# Minibinder variants against Enhancer of rudimentary homolog

Enhancer of rudimentary homolog is a small, highly conserved eukaryotic protein. The site considered here is the face of its β-sheet, together with neighbouring loops and a helical residue at the rim. A 93-residue minibinder lies across it using its first two helices.

Target sequence: MAQRHTIILIQPTTNRATRTFMDYESVPAAMDGICGQFEKRLKEANPNLRNITYDVSDLYKYIEALTDLSALVFDPAILAYAPFDRSWIKQQAFQRLKRLAKN

Starting binder: SKEEEVRQFVELLLILAEQFPALPKEGYKMFIKVFNFIADWLIDDLEAPPELEKEIKKEAKKLEKYEELTPEEIAAIMKKIAELLEEQRKANQ

In silico complex, binder last:
């Protein structure tokens, strides 16, 4: 399957200076990146925990708390980026976590 | 670097403007929203002068009526916005 270059546009807080983007080689890699940022924040908030565990609802709360979040995903069928919103990102992140849990 | 990140975002806007006519109509609203997100971020990050900000916002407001515009008209508006931001980026150097 062709990989779909994925750009994540994010504003974590109401401070507009926190706006940035991150790019990834694929949608699964982008979801790993978003989950990794959430896990980093959990670690910073809980520095004495050796193992961080969370469920999907914790991830969803994190995503919903971001001031803005959207994605651009390259679609090779039209040779152009297609845009996706926060709801789509939540669904993709859930599917990614579900696949990783089956291993 | 911050300067390289800003350059990449301006380049992204130019790419998005160029590709717009290839987008199916179902994606127009979200694509325009994402385009405006990036443009708005760049206005702040480039510290665009008030007169430039007004001009960009005036063009962006035309996109609220995207259903009344052709894909080529939308792409032209997007391209104008991206070019104004590129001009500001170069002027900051």
């Amino acid at each position: 399957m062709a990989q779909r270059h994925t750009i994540i546009l994010i504003q974590p807080t109401t401070n507009r200076a926190t706006r940035t983007f991150m790019d990834y080689e694929s949608v699964p890699a982008a979801m790993d990146g978003i989950c990794g940022q959430f896990e980093k924040r959990l670690k910073e908030a809980n520095p004495n925990l050796r193992n961080i565990t969370y469920d999907v609802s914790d991830l969803y709360k994190y995503i919903e708390a971001l001031t803005d979040l959207s994605a651009l995903v390259f679609d090779p069928a039209i040779l152009a980026y297609a845009p996706f919103d926060r709801s789509w990102i939540k669904q993709q992140a859930f599917q990614r976590l579900k696949r990783l849990a089956k291993n | 670097s911050k300067e390289e990140e800003v350059r990449q975002f301006v380049e992204l806007l130019l790419i998005l403007a160029e590709q717009f006519p290839a987008l199916p109509k179902e994606g127009y609203k979200m694509f325009i929203k994402v385009f405006n997100f990036i443009a708005d971020w760049l206005i702040d990050d480039l510290e665009a002068p008030p007169e430039l900000e007004k001009e960009i916002k005036k063009e962006a407001k035309k996109l609220e009526k995207y259903e009344e515009l052709t894909p080529e008209e939308i792409a032209a508006i997007m391209k104008k916005i991206a070019e104004l931001l590129e001009e500001q980026r170069k002027a900051n150097q």

All structures and outcomes here are computed: each verdict rests on a predicted interface, with no laboratory measurement behind it. Every trial makes one change to the current lead, the best design so far, and is judged against it.

## 1. G27->I

Binder G27, in helix 2, only grazes target P83. G27->I yields a binder predicted to be about equivalent to the current lead, and is not kept. The isoleucine rests against target P83, and binder D44 gains a salt bridge to target R19, but these additions apparently count for little here.

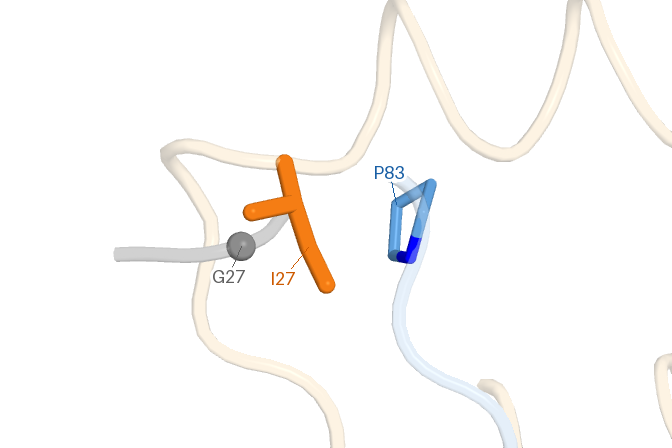
Binder G27->I beside target P83, with the old side chain in gray, the new one in orange and target residues in blue. Only one of the repeated predictions is pictured each time, with dashes for its possible hydrogen bonds; the text goes by what most predictions agree on, which may be fewer bonds.

## 2. W41->R

Binder W41, in helix 2, lies against target R19. Here W41->R keeps predicted binding steady, and the tryptophan stays. The arginine leans on target F21 instead, suggesting that another long side chain can find comparable packing nearby.

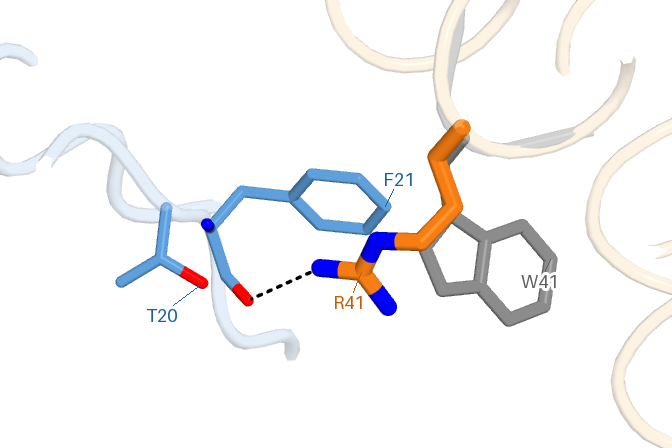
Binder W41->R near target T20 and F21, with the old binder superimposed on the new pose.

## 3. W41->D

The same binder tryptophan, resting on target R19, becomes aspartate. As modelled, W41->D is a loss for binding, and is dropped. The variant cannot be placed on the target with confidence, so its contacts are unknown. Since arginine is tolerated, aspartate may be too short to pack here, or its negative charge may sit poorly near binder D40 and D44.

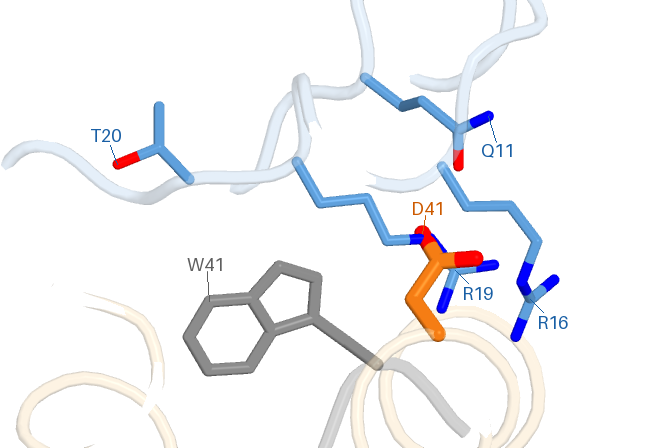
Binder W41->D superimposed on the earlier design's pose, with target Q11, R16, R19 and T20.

## 4. E51->S

Binder E51, in helix 3, has no consistent contact with the target. The predicted consequence of E51->S is preserved binding, so the current lead stands. The serine also finds no partner. Binder D40 loses its salt bridge to target R16, which suggests that this pairing is dispensable.

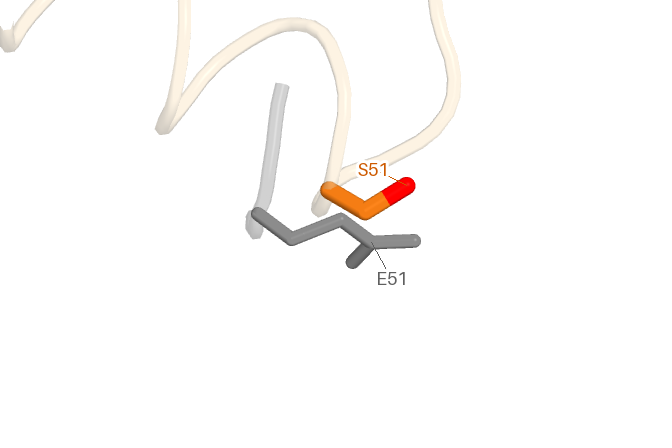
Binder E51->S, with no target residue near enough to show.

## 5. A22->W

Binder A22, at the end of helix 1, makes no lasting contact with the target. A22->W yields a binder computed to match the current lead, and is set aside. The tryptophan does not settle on the target either, so bulk alone seems to offer nothing here.

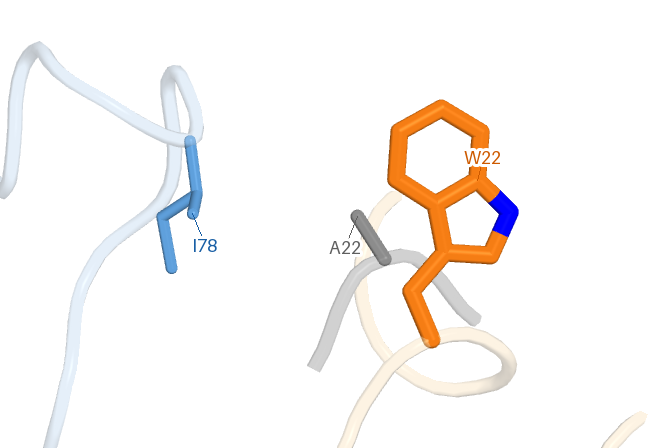
Binder A22->W near target I78.

## 6. F31->M

Binder F31, in helix 2, sits against target P83. Here F31->M raises predicted binding by a large margin, and the variant becomes the current lead.

The methionine reaches target L72 as well as P83. Its flexible, nonpolar chain probably fits this hydrophobic patch better than a rigid ring does. Binder D44 also gains a salt bridge to target R19, though that bridge appears in trial 1 without an improvement.

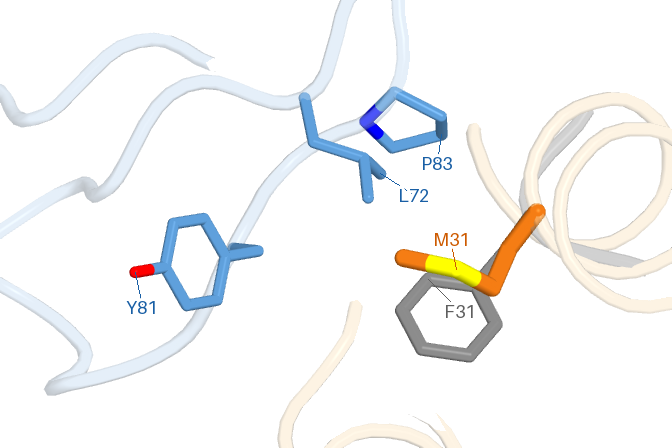
Binder F31->M among target L72, Y81 and P83.

## 7. A22->R

In the current lead, binder A22 just brushes target I78. By the prediction, A22->R is a gain for binding, and it is carried forward.

The arginine hydrogen-bonds to the backbone of target I78 and L79. Its long chain ends in donor groups suited to backbone carbonyls, which may explain why it helps where tryptophan does not. Elsewhere, binder W41 picks up target T20, while binder L16 loses its contact with target Y81.

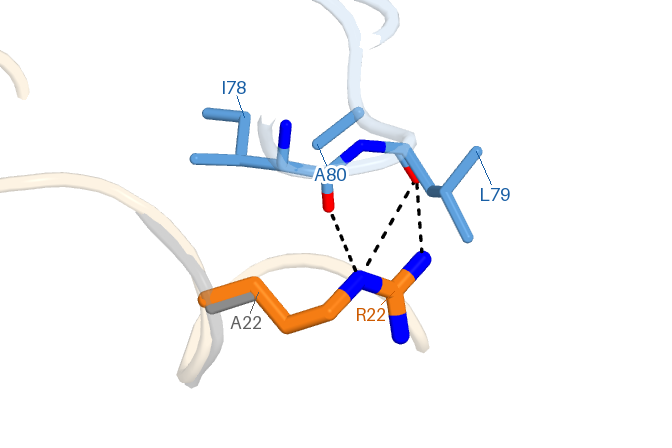
Binder A22->R beside target I78, L79 and A80.

## 8. Q19->K

Binder Q19, in helix 1, lies against target A80 and Y81 and hydrogen-bonds to the Y81 backbone. The computed consequence of Q19->K is greatly weakened binding, so the glutamine stays.

The lysine retains only the contact with target A80, and binder R22 loses its hydrogen bond to target L79. An amide can both donate and accept hydrogen bonds, whereas lysine's amine only donates. Glutamine probably anchors this end of the helix to the target strand, helping to position binder R22 too.

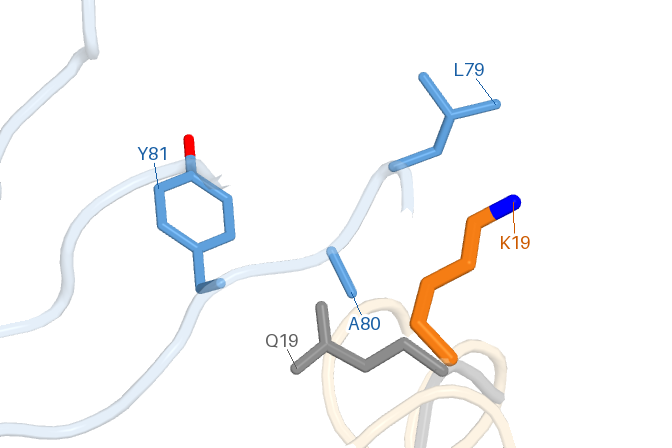
Binder Q19->K beside target L79, A80 and Y81.

## 9. I15->V

Binder I15, in helix 1, has no stable target contact at this stage. I15->V yields a binder expected to be on a par with the current lead, and is not adopted. The valine is likewise unengaged, so the removed carbon appears to matter little.

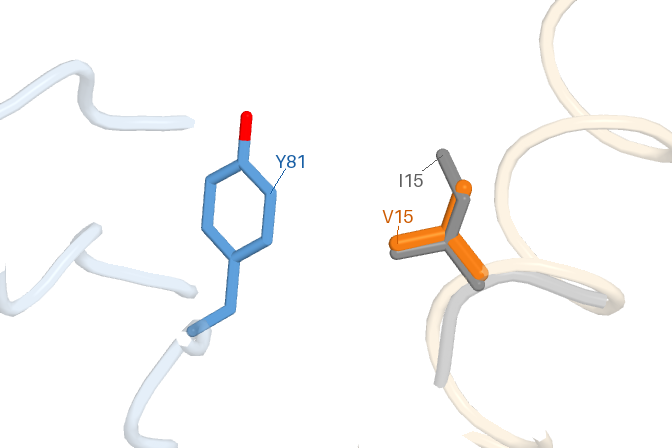
Binder I15->V near target Y81.

## 10. R22->E

Binder R22 hydrogen-bonds to the backbone of target I78 and L79. Here R22->E sharply lowers predicted binding, and the arginine is retained.

The glutamate merely skims target I78. A carboxylate cannot donate hydrogen bonds to backbone carbonyls and may be repelled by them, a likely reason for the loss. Binder L16 regains its contact with target Y81, but this does not compensate.

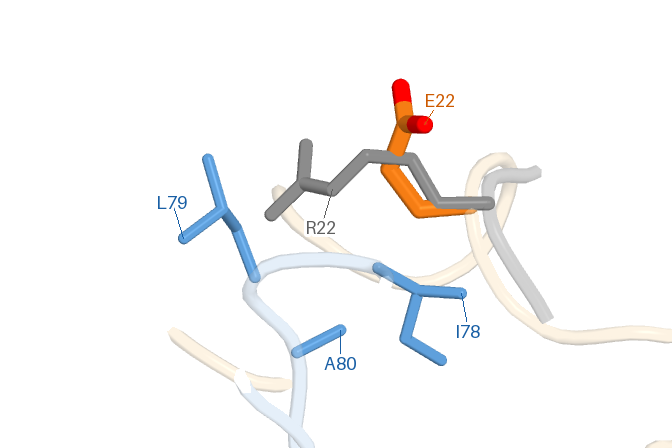
Binder R22->E beside target I78, L79 and A80.

## 11. E5->S

Binder E5, early in helix 1, rests on target F21. As modelled, E5->S is a non-event for binding, and the current lead is unchanged. The serine still meets target F21, so glutamate's length and charge seem unnecessary for that contact. Binder L12 and L16 both pick up target Y81, while L12 lets go of target L72.

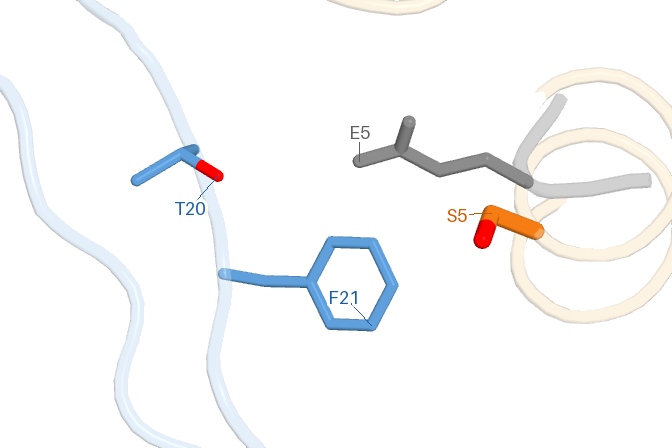
Binder E5->S near target T20 and F21.

## 12. E5->D

Binder E5, still against target F21, is now shortened by one carbon. The predicted consequence of E5->D is strengthened binding, and the change joins the current lead. The aspartate touches the same target residue, so the contacts do not explain the gain. A compact side chain may simply fit better beside the ring.

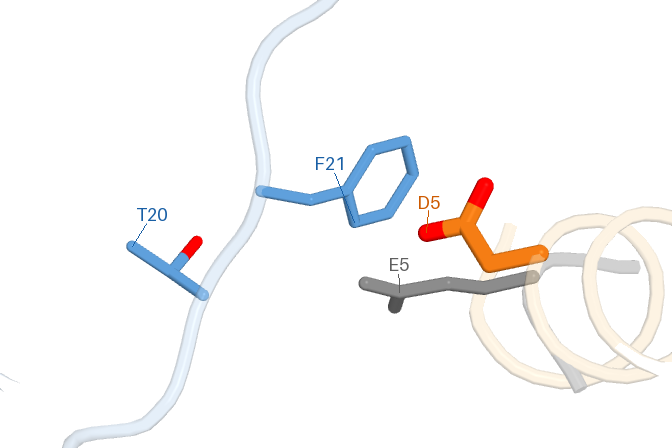
Binder E5->D near target T20 and F21.

## 13. M31->E

Binder M31 nestles against target L72 and P83. M31->E yields what is predicted to be a much looser binder, and is discarded.

The glutamate makes only glancing contact with target L72, Y81 and P83. The surrounding packing also erodes: binder L23 loses target P83, binder M30 loses target F84, and binder W41 trades its contact with target T20 for a hydrogen bond to the target R19 backbone. The likely cause is the cost of burying a charge in a nonpolar patch.

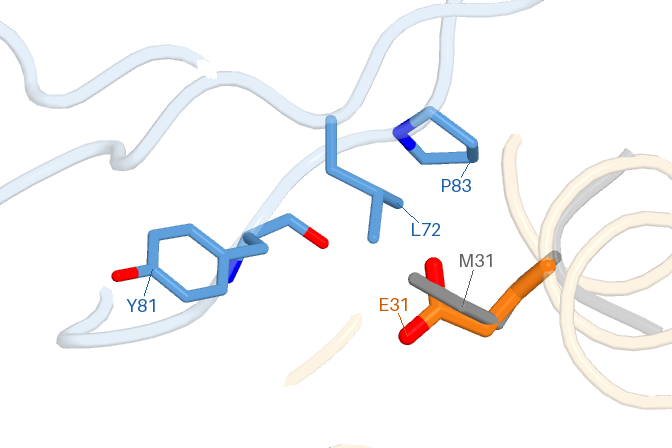
Binder M31->E among target L72, Y81 and P83.

## 14. D44->S

Binder D44, in helix 2, forms salt bridges with target R16 and R19. Here D44->S lowers computed binding, so the aspartate remains. The serine has no dependable target contact, and binder W41 slips off target T20. A short, neutral side chain presumably cannot replace a carboxylate facing these positive charges.

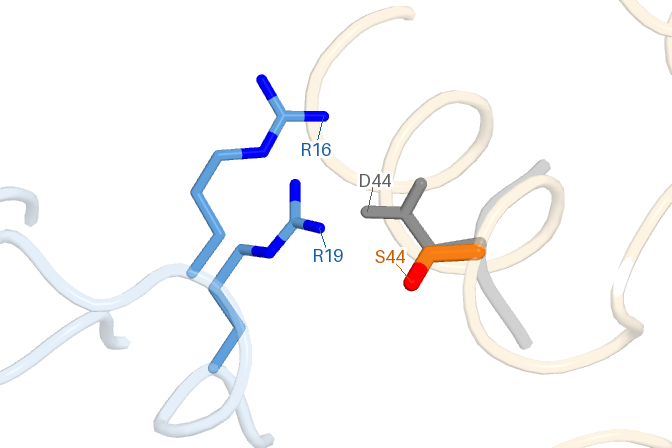
Binder D44->S near target R16 and R19.

## 15. D5->N

Binder D5 sits against target F21. By the prediction, D5->N makes little difference to binding, and the aspartate stays. The asparagine keeps the same contact. As it is neutral but similar in shape, aspartate's advantage over glutamate probably comes from size and shape more than charge, with serine perhaps too small to share it.

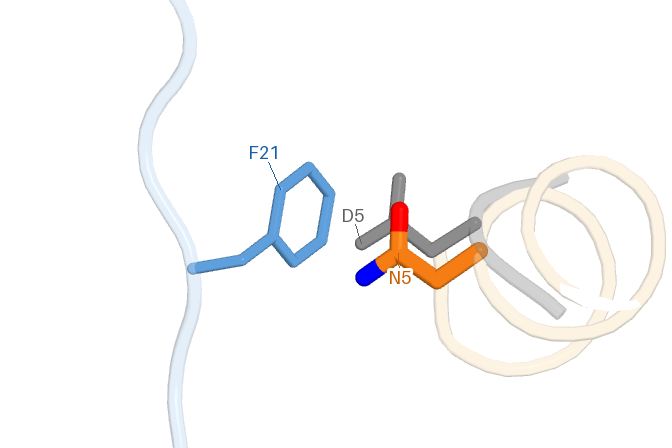
Binder D5->N beside target F21.

## 16. F9->L

Binder F9, in helix 1, contacts target L9 and F21. The modelled consequence of F9->L is strengthened binding, and the variant becomes the current lead.

The new leucine keeps target F21 but no longer reaches target L9, while binder Q8 now also meets target F21. The smaller hydrophobic side chain may let the helix settle more comfortably around that ring.

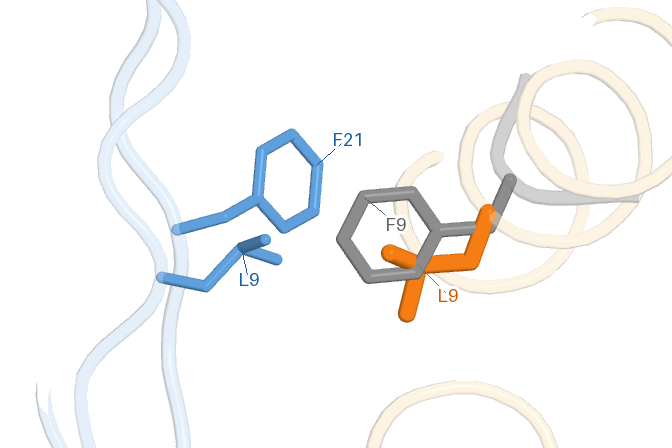
Binder F9->L beside target L9 and F21.

## 17. M30->Y

Binder M30, in helix 2, lies along target P83, F84 and D85. M30->Y yields a binder predicted to be about as tight as the current lead, and is not kept. The tyrosine holds those contacts and adds target S70, but binder F37 loses target L9. The gain and loss may cancel.

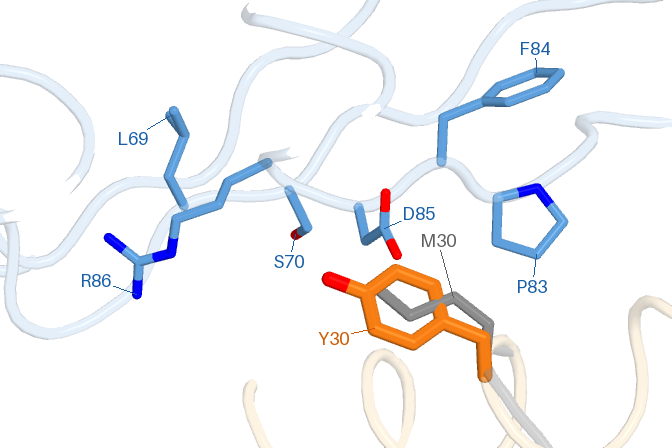
Binder M30->Y with target L69, S70, P83, F84, D85 and R86.

## The highest-ranked design

The best design of the series is the variant from trial 16, carrying E5->D, F9->L, A22->R and F31->M. Its predicted binding ranks far above that of the start, and its interface is modelled with confidence.

Final binder: SKEEDVRQLVELLLILAEQFPRLPKEGYKMMIKVFNFIADWLIDDLEAPPELEKEIKKEAKKLEKYEELTPEEIAAIMKKIAELLEEQRKANQ

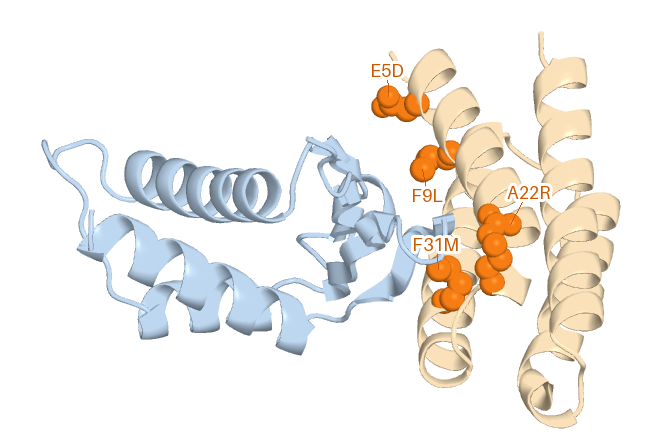
The whole final complex, with the target in pale blue, the binder in pale orange and side chains that differ from the start as orange spheres.

## What this target wants from a binder

The largest predicted effects fall at binder positions 31, 19 and 22. At 31, the predictions favor a flexible, nonpolar side chain against target L72 and P83: methionine far outranks both phenylalanine and glutamate. At 19 and 22, they favor side chains that hydrogen-bond to the target backbone, with glutamine reaching target Y81 and arginine reaching target I78 and L79.

Near target R16 and R19, the predictions favor an acidic residue at binder position 44 and a long or large one, tryptophan or arginine, at 41. Around target F21 they prefer moderate size, with leucine over phenylalanine at binder position 9 and aspartate or asparagine at 5.

The binder changes to avoid, on these predictions, are glutamate at 22 or 31, lysine at 19, aspartate at 41 and serine at 44. Extra bulk at 27 or 30, tryptophan at 22, and smaller side chains at 15 or 51 leave predicted binding about where it is.